How does a small protein hold on to a surface where greasy side chains lie among charged ones? Covering the nonpolar groups releases water, but any charge or backbone amide covered along with them needs a new partner. That is the problem posed by this site on RuvX, a Holliday junction resolvase from Flavobacteriaceae.

The target sequence: MRTIGIRANPKEIFFAVIEQNKGENTVLVIDKLILPISLSTPDKLNFIRKTIIDIINQYQVTKAGIKITEGNAQSISIERVSIEAVIQELFSSCSVQKYFGGNISKISRLLCIGNNGDFKKIVSGEQIPIGLEFLKDNNDQEREAVLSALAALNL

The starting binder, of 88 residues: SPSPPRKTANRPAGGFTNVPRNAVDRAYQEGYLSDEEYAELSGRVDALEEIAENLPDGTAEEYEDLFLQHKALRREAFAIIDAAEAAQ

This is the structural model for those sequences.
Amino acid sequence: MRTIGIRANPKEIFFAVIEQNKGENTVLVIDKLILPISLSTPDKLNFIRKTIIDIINQYQVTKAGIKITEGNAQSISIERVSIEAVIQELFSSCSVQKYFGGNISKISRLLCIGNNGDFKKIVSGEQIPIGLEFLKDNNDQEREAVLSALAALNL
Amino acid sequence: SPSPPRKTANRPAGGFTNVPRNAVDRAYQEGYLSDEEYAELSGRVDALEEIAENLPDGTAEEYEDLFLQHKALRREAFAIIDAAEAAQ
């Protein structure tokens, strides 16, 4: 069984794929999709959609999660929200069986993390849990993608 | 606890993702490719990355062509890995 976790910004979409086999989890990939800067919004969103669906198919992903913009964020990027919306749409229009779009609280609950502060410390690299030490070499958005993929295991 | 992924190559400038490069390199490291097969596939990855690097102002059609080439190369590399691992 394989999951994908996604963390988007207007220039790059970070993703991680996790395989769970016989109760053991393996991170198959941590990578990003670099977005074409020259494309208009409709063409850019179409490129994102077909590329992420193709990655989902290649890895045979059945469960998916995306960290989305907080409704109370200090500033909201319309472009980031549009990208997140397209990714959530594609989860429901491909072979993904279960999915979430969620904020820190949703992801923390799925991971059984006691509070959002602990989630943020994992993302920043301040407190990397036992068994996730390899995340020290990743950036914050890569860590968020991995945590979202792990959370999707519990859907 | 998840096992960490294999180390990936440095992200190429202008490339969409590192997935094709990483798949070709993994297949070689695992012994699934001859030196000649690796040189051929790696050269195709190099060409794809060069096209992507030189296309910052590309049209939607140009990006679609690049997407299809990226997809084809990635699928070919994964097919080699999957076939070799199934035979084990």

Every structure and outcome here is computed, with no affinity measurement behind it. Each variant is made from, and compared with, the best design so far, called the incumbent.

## Positions 2 and 15

What happens when the binder's opening loop takes proline 2 to aspartate and glycine 15 to lysine? Predicted affinity falls. Pro2 rests against the target's Asn25, Val27, Leu132 and Leu150, while Gly15 only grazes its Ile34. The variant cannot be placed reliably. A carboxylate among those nonpolar groups is a plausible liability, though either mutation could be responsible.

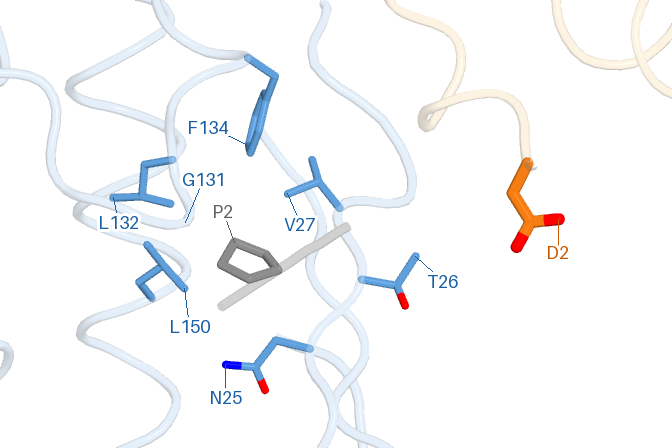
Proline 2 to aspartate, overlaid on the earlier pose near target Asn25, Val27, Leu132 and Leu150, with the old side chain gray, the new one orange and the target's residues blue. Throughout, dashed lines are the polar contacts of just the one model drawn; some don't hold up in repeat predictions, and the text doesn't count them.

## Position 78

What about phenylalanine 78 to tyrosine, in the binder's third helix? Predicted binding is reduced. Phe78 lies against the target's Gln58 and Tyr59, and with tyrosine the binding geometry becomes uncertain. The added hydroxyl may cost more to strip of water than this spot repays.

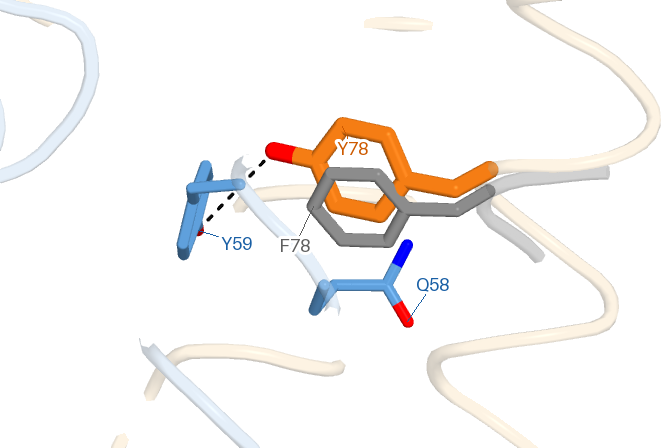
Phenylalanine 78 to tyrosine, beside target Gln58 and Tyr59.

## Position 18

How does asparagine 18 to methionine fare in the binder's opening loop? It lowers predicted affinity. Asn18 hydrogen-bonds through its backbone to the target's Asp31, and no dependable arrangement emerges with methionine. The backbone groups remain available, so perhaps the polar side chain helps shape the loop or better suits an acidic neighbor.

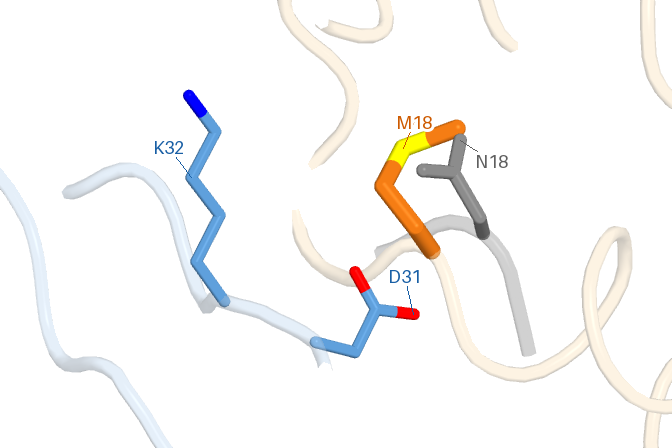
Asparagine 18 to methionine, near target Asp31 and Lys32.

## Position 67

What follows from phenylalanine 67 to leucine, in the binder's third helix? Predicted affinity drops. The Phe67 ring covers the target's Lys50, Thr51 and Asp54, whereas the leucine variant has no clear placement. Both residues are hydrophobic, which suggests that a broad, flat ring matters here.

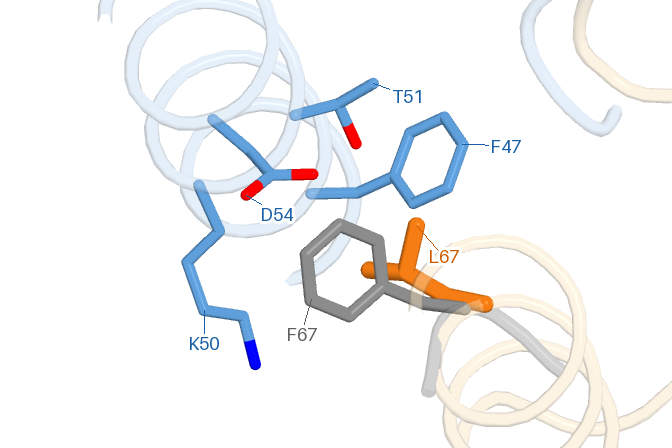
Phenylalanine 67 to leucine, facing target Phe47, Lys50, Thr51 and Asp54.

## Positions 1 and 67

And if serine 1 to glutamate, at the binder's tip, accompanies phenylalanine 67 to leucine? Predicted binding is again reduced. Ser1 touches the target's Gly131 in the incumbent, but the new contacts are uncertain. Leucine alone already lowers the prediction, so we learn only that glutamate does not rescue it.

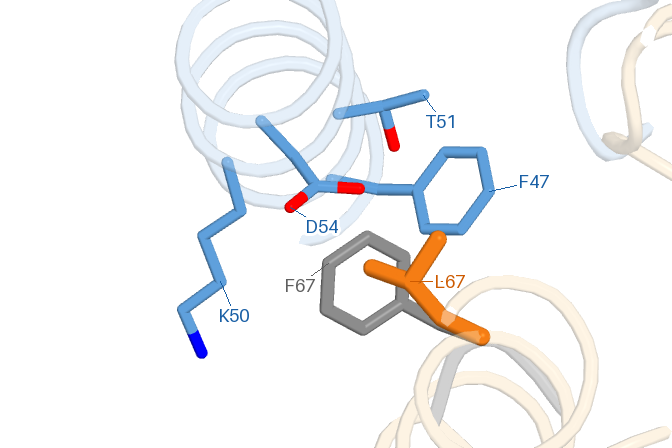
Phenylalanine 67 to leucine, with target Phe47, Lys50, Thr51 and Asp54.

## Positions 57 and 64

What do aspartate 57 to glutamate, in a binder loop, and glutamate 64 to leucine, in the third helix, do together? Predicted affinity declines, and the pose is in doubt. Asp57 hardly reaches the target's Ser38, but Glu64 forms a salt bridge with its Lys50. Leucine cannot pair with a charge, making it the likelier cause, though neither mutation is tested alone.

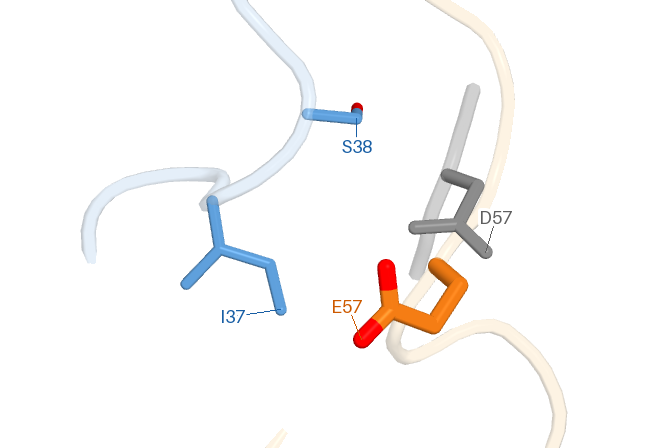
Aspartate 57 to glutamate, near target Ile37 and Ser38.

## Positions 56 and 64

In the same binder segments, what comes of proline 56 to leucine with glutamate 64 to phenylalanine? This pair reduces predicted binding and yields no trustworthy complex. Pro56 makes a backbone hydrogen bond to the target's Ser38, and leucine may loosen that loop. Phenylalanine also removes the charge that pairs with the target's Lys50. The two effects cannot be separated.

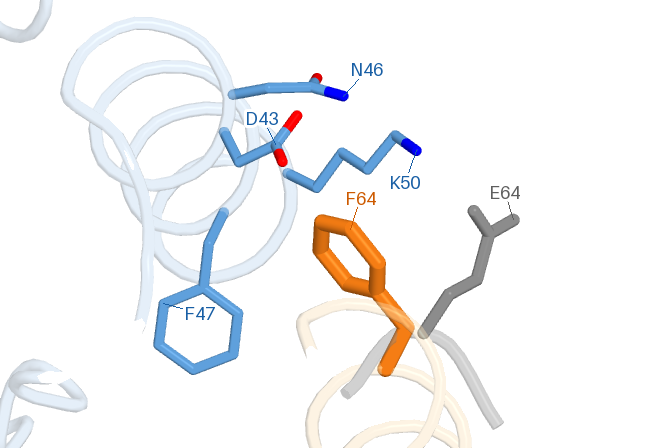
Glutamate 64 to phenylalanine, by target Asp43, Asn46, Phe47 and Lys50.

## Positions 58 and 78

Where do glycine 58 to glutamate, in the binder's loop, and phenylalanine 78 to leucine leave us? Predicted affinity falls sharply. The incumbent's Gly58 backbone bonds to the target's Ser38, and its Phe78 meets the target's Gln58 and Tyr59. The variant's placement is unresolved. A more constrained loop and a missing ring could both contribute.

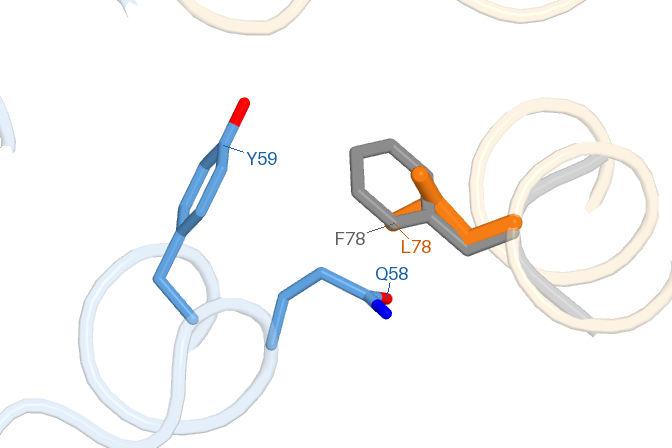
Phenylalanine 78 to leucine, overlaid on the earlier pose beside target Gln58 and Tyr59.

## Position 58

What does the binder's glycine 58 to phenylalanine do alone? Predicted binding is reduced. The backbone link to the target's Ser38 can no longer be assessed, because the docking is uncertain. Glycine adopts backbone angles that other residues find costly, so a bulky replacement may strain this loop.

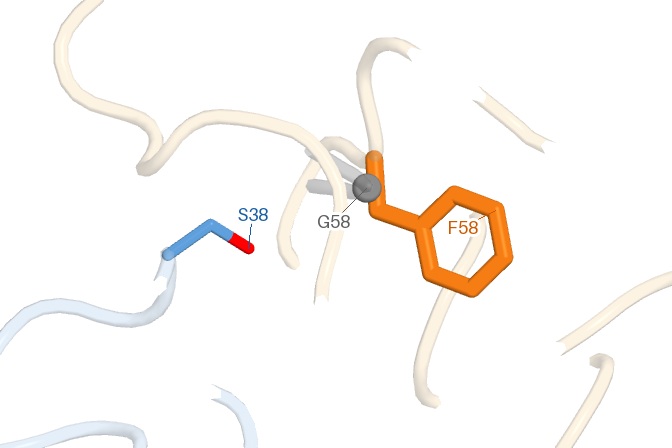
Glycine 58 to phenylalanine, next to target Ser38.

## Positions 15 and 67

How does the binder respond to glycine 15 to alanine with phenylalanine 67 to tyrosine? Predicted binding is essentially unchanged, and the incumbent stays. Tyr67 keeps contact with the target's Lys50 and Thr51, reaches Phe47 and hydrogen-bonds to Asp54. Ala15 has no lasting target contact, and the binder's Pro56 loses its bond to the target's Ser38. Gains and losses may cancel, and the result fits a preference for a ring at position 67.

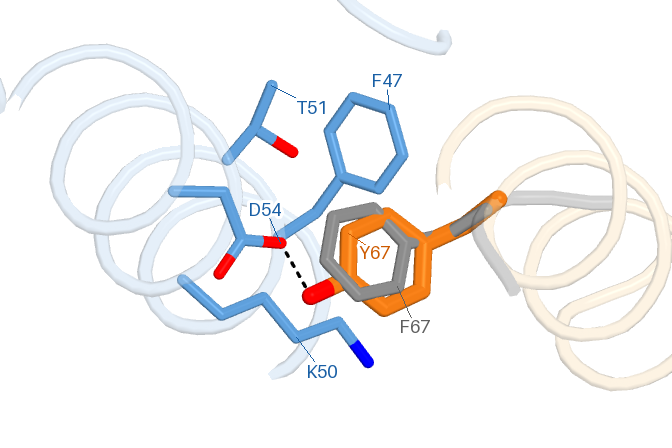
Phenylalanine 67 to tyrosine, among target Phe47, Lys50, Thr51 and Asp54.

## Positions 2 and 19

What of proline 2 to isoleucine, with valine 19 to isoleucine in the binder's first helix? Predicted affinity rises, and this variant becomes the incumbent. Ile2 keeps the target's Asn25, Leu132 and Leu150, trading Val27 for Phe134. Ile19 retains valine's contact with the target's Phe15 and backbone bond to Asp31, and also reaches Ile55. Both plausibly fill nonpolar space better, but neither can be credited alone.

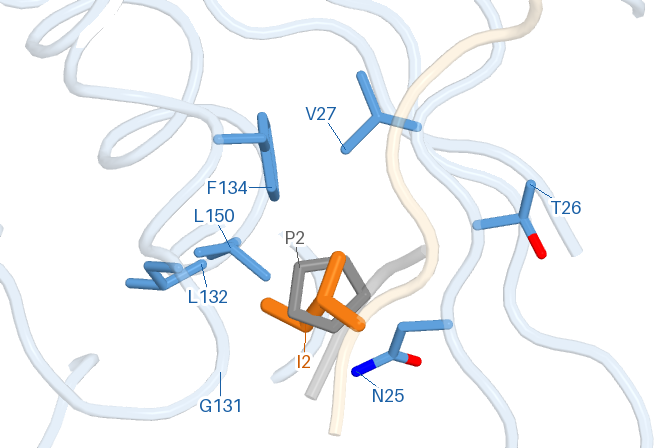
Proline 2 to isoleucine, near target Asn25, Val27, Leu132, Phe134 and Leu150.

## Position 19

Now what does isoleucine 19 to histidine do in that helix? Predicted affinity falls steeply. Ile19 nestles against the target's Phe15 and Ile55, while the histidine variant finds no convincing fit. A polar ring probably suits this greasy patch much less than valine or isoleucine does.

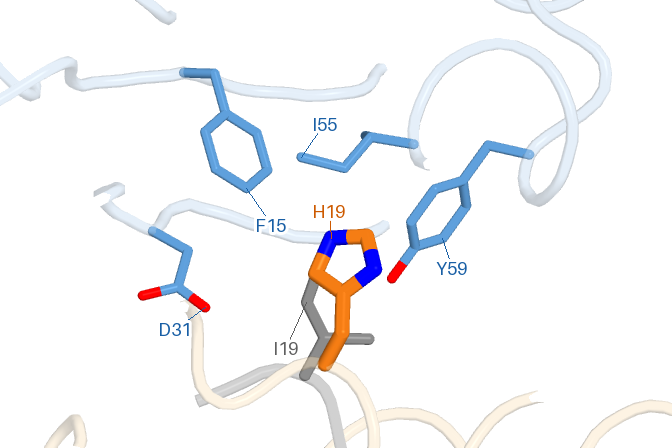
Isoleucine 19 to histidine, with target Phe15, Asp31, Ile55 and Tyr59.

## Positions 58 and 78 again

What results from the binder's glycine 58 to arginine with phenylalanine 78 to tyrosine? Predicted binding is reduced. Arg58 preserves the backbone bond to the target's Ser38, so that bond does not require glycine. Tyr78 keeps the target's Gln58 but loses Tyr59, and the binder's Phe67 loses contact with the target's Lys50. This agrees with the earlier tyrosine result, although arginine's share is unknown.

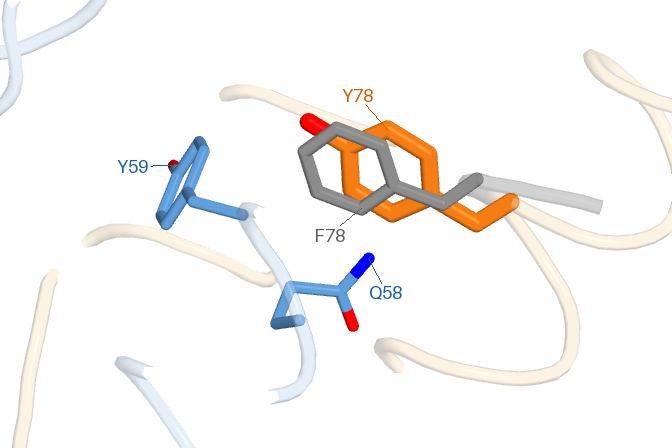
Phenylalanine 78 to tyrosine, alongside target Gln58 and Tyr59.

## Positions 3 and 14

Back in the binder's opening loop, what do serine 3 to threonine and glycine 14 to proline bring? Predicted binding is improved, and both are carried forward. Like serine, Thr3 pairs backbone to backbone with the target's Asn25 and Val27 and leans on Thr26. Pro14 meets the target's Ile34, where glycine had no stable contact, and the binder's Tyr63 gains the target's Phe47. Threonine favors extended backbones and proline stiffens loops, so either may help organize the chain.

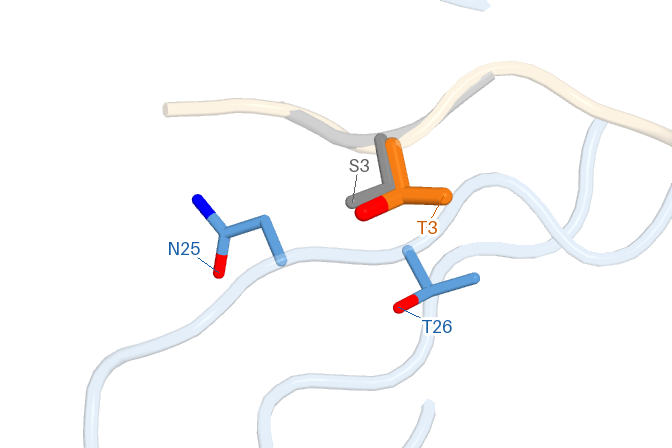
Serine 3 to threonine, beside target Asn25 and Thr26.

## Position 16

What is the effect of phenylalanine 16 to lysine in the same loop? Predicted affinity rises, giving a new incumbent. Phe16 contacts the target's Ile34 and Phe47 in the starting design, but by now only skims Lys32, Leu33 and Ile34, as does lysine. Elsewhere, the binder's Ile19 gains the target's Tyr59, while its Pro12 loses the target's Lys32. Lysine may suit an exposed spot, but its own contacts do not explain the gain.

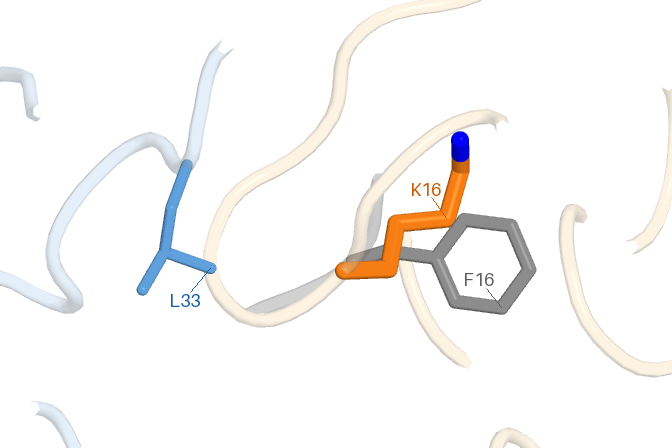
Phenylalanine 16 to lysine, near target Leu33.

## Positions 57 and 59

What happens with aspartate 57 to tryptophan and threonine 59 to valine, in the loop before the binder's third helix? Predicted affinity drops substantially, and the complex is poorly defined. Asp57 and Thr59 only brush the target's Ser38 and Leu39, respectively, so lost contacts explain little. These polar residues may instead support the loop's shape.

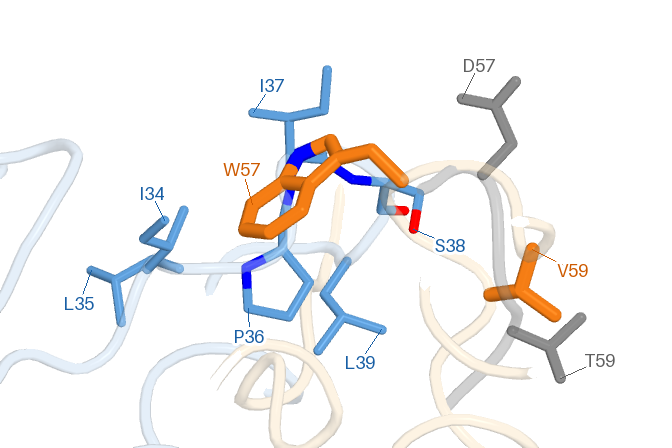
Aspartate 57 to tryptophan and threonine 59 to valine, overlaid on the earlier pose along target Ile34 to Leu39.

## What the target wants

The best design carries Ile2, Thr3, Pro14, Lys16 and Ile19. Its modelled interface is confident, and its predicted binding is far better than that of the starting design.

Its sequence: SITPPRKTANRPAPGKTNIPRNAVDRAYQEGYLSDEEYAELSGRVDALEEIAENLPDGTAEEYEDLFLQHKALRREAFAIIDAAEAAQ

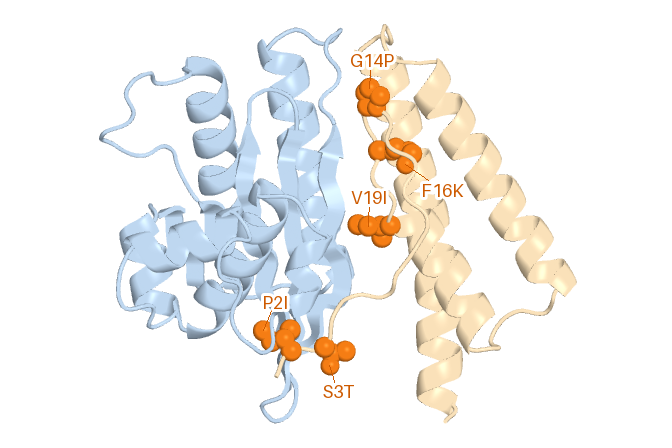
The whole final complex, with the target pale blue, the binder pale orange and side chains that differ from the start as orange spheres.

Along the binder's opening stretch, the predictions favor branched nonpolar side chains at position 2, against the target's Leu132, Phe134 and Leu150, and at position 19, against its Phe15, Ile55 and Tyr59. Between them, the binder's Thr3 and Gly15 pair with the target's backbone, Pro4, Pro5 and Pro14 supply nonpolar contacts, Lys7 bridges to the target's Asp137, and Asn18 bonds to its Asp31. Position 16 does better with lysine than phenylalanine.

In the third helix, they favor an aromatic ring at position 67, phenylalanine at 78 and, less certainly, glutamate at 64 opposite the target's Lys50. The binder's Tyr63 covers the target's Pro36, Leu39 and Phe47, and its Lys71 and Arg74 pair with the target's Asp54, though none of these binder positions is varied.

The predictions argue against histidine at 19, methionine at 18, leucine at 67, tyrosine at 78 and phenylalanine at 58. On evidence from paired mutations only, they also discourage a charge at 2 and hydrophobic replacements at 64 or elsewhere in the loop from 56 to 59.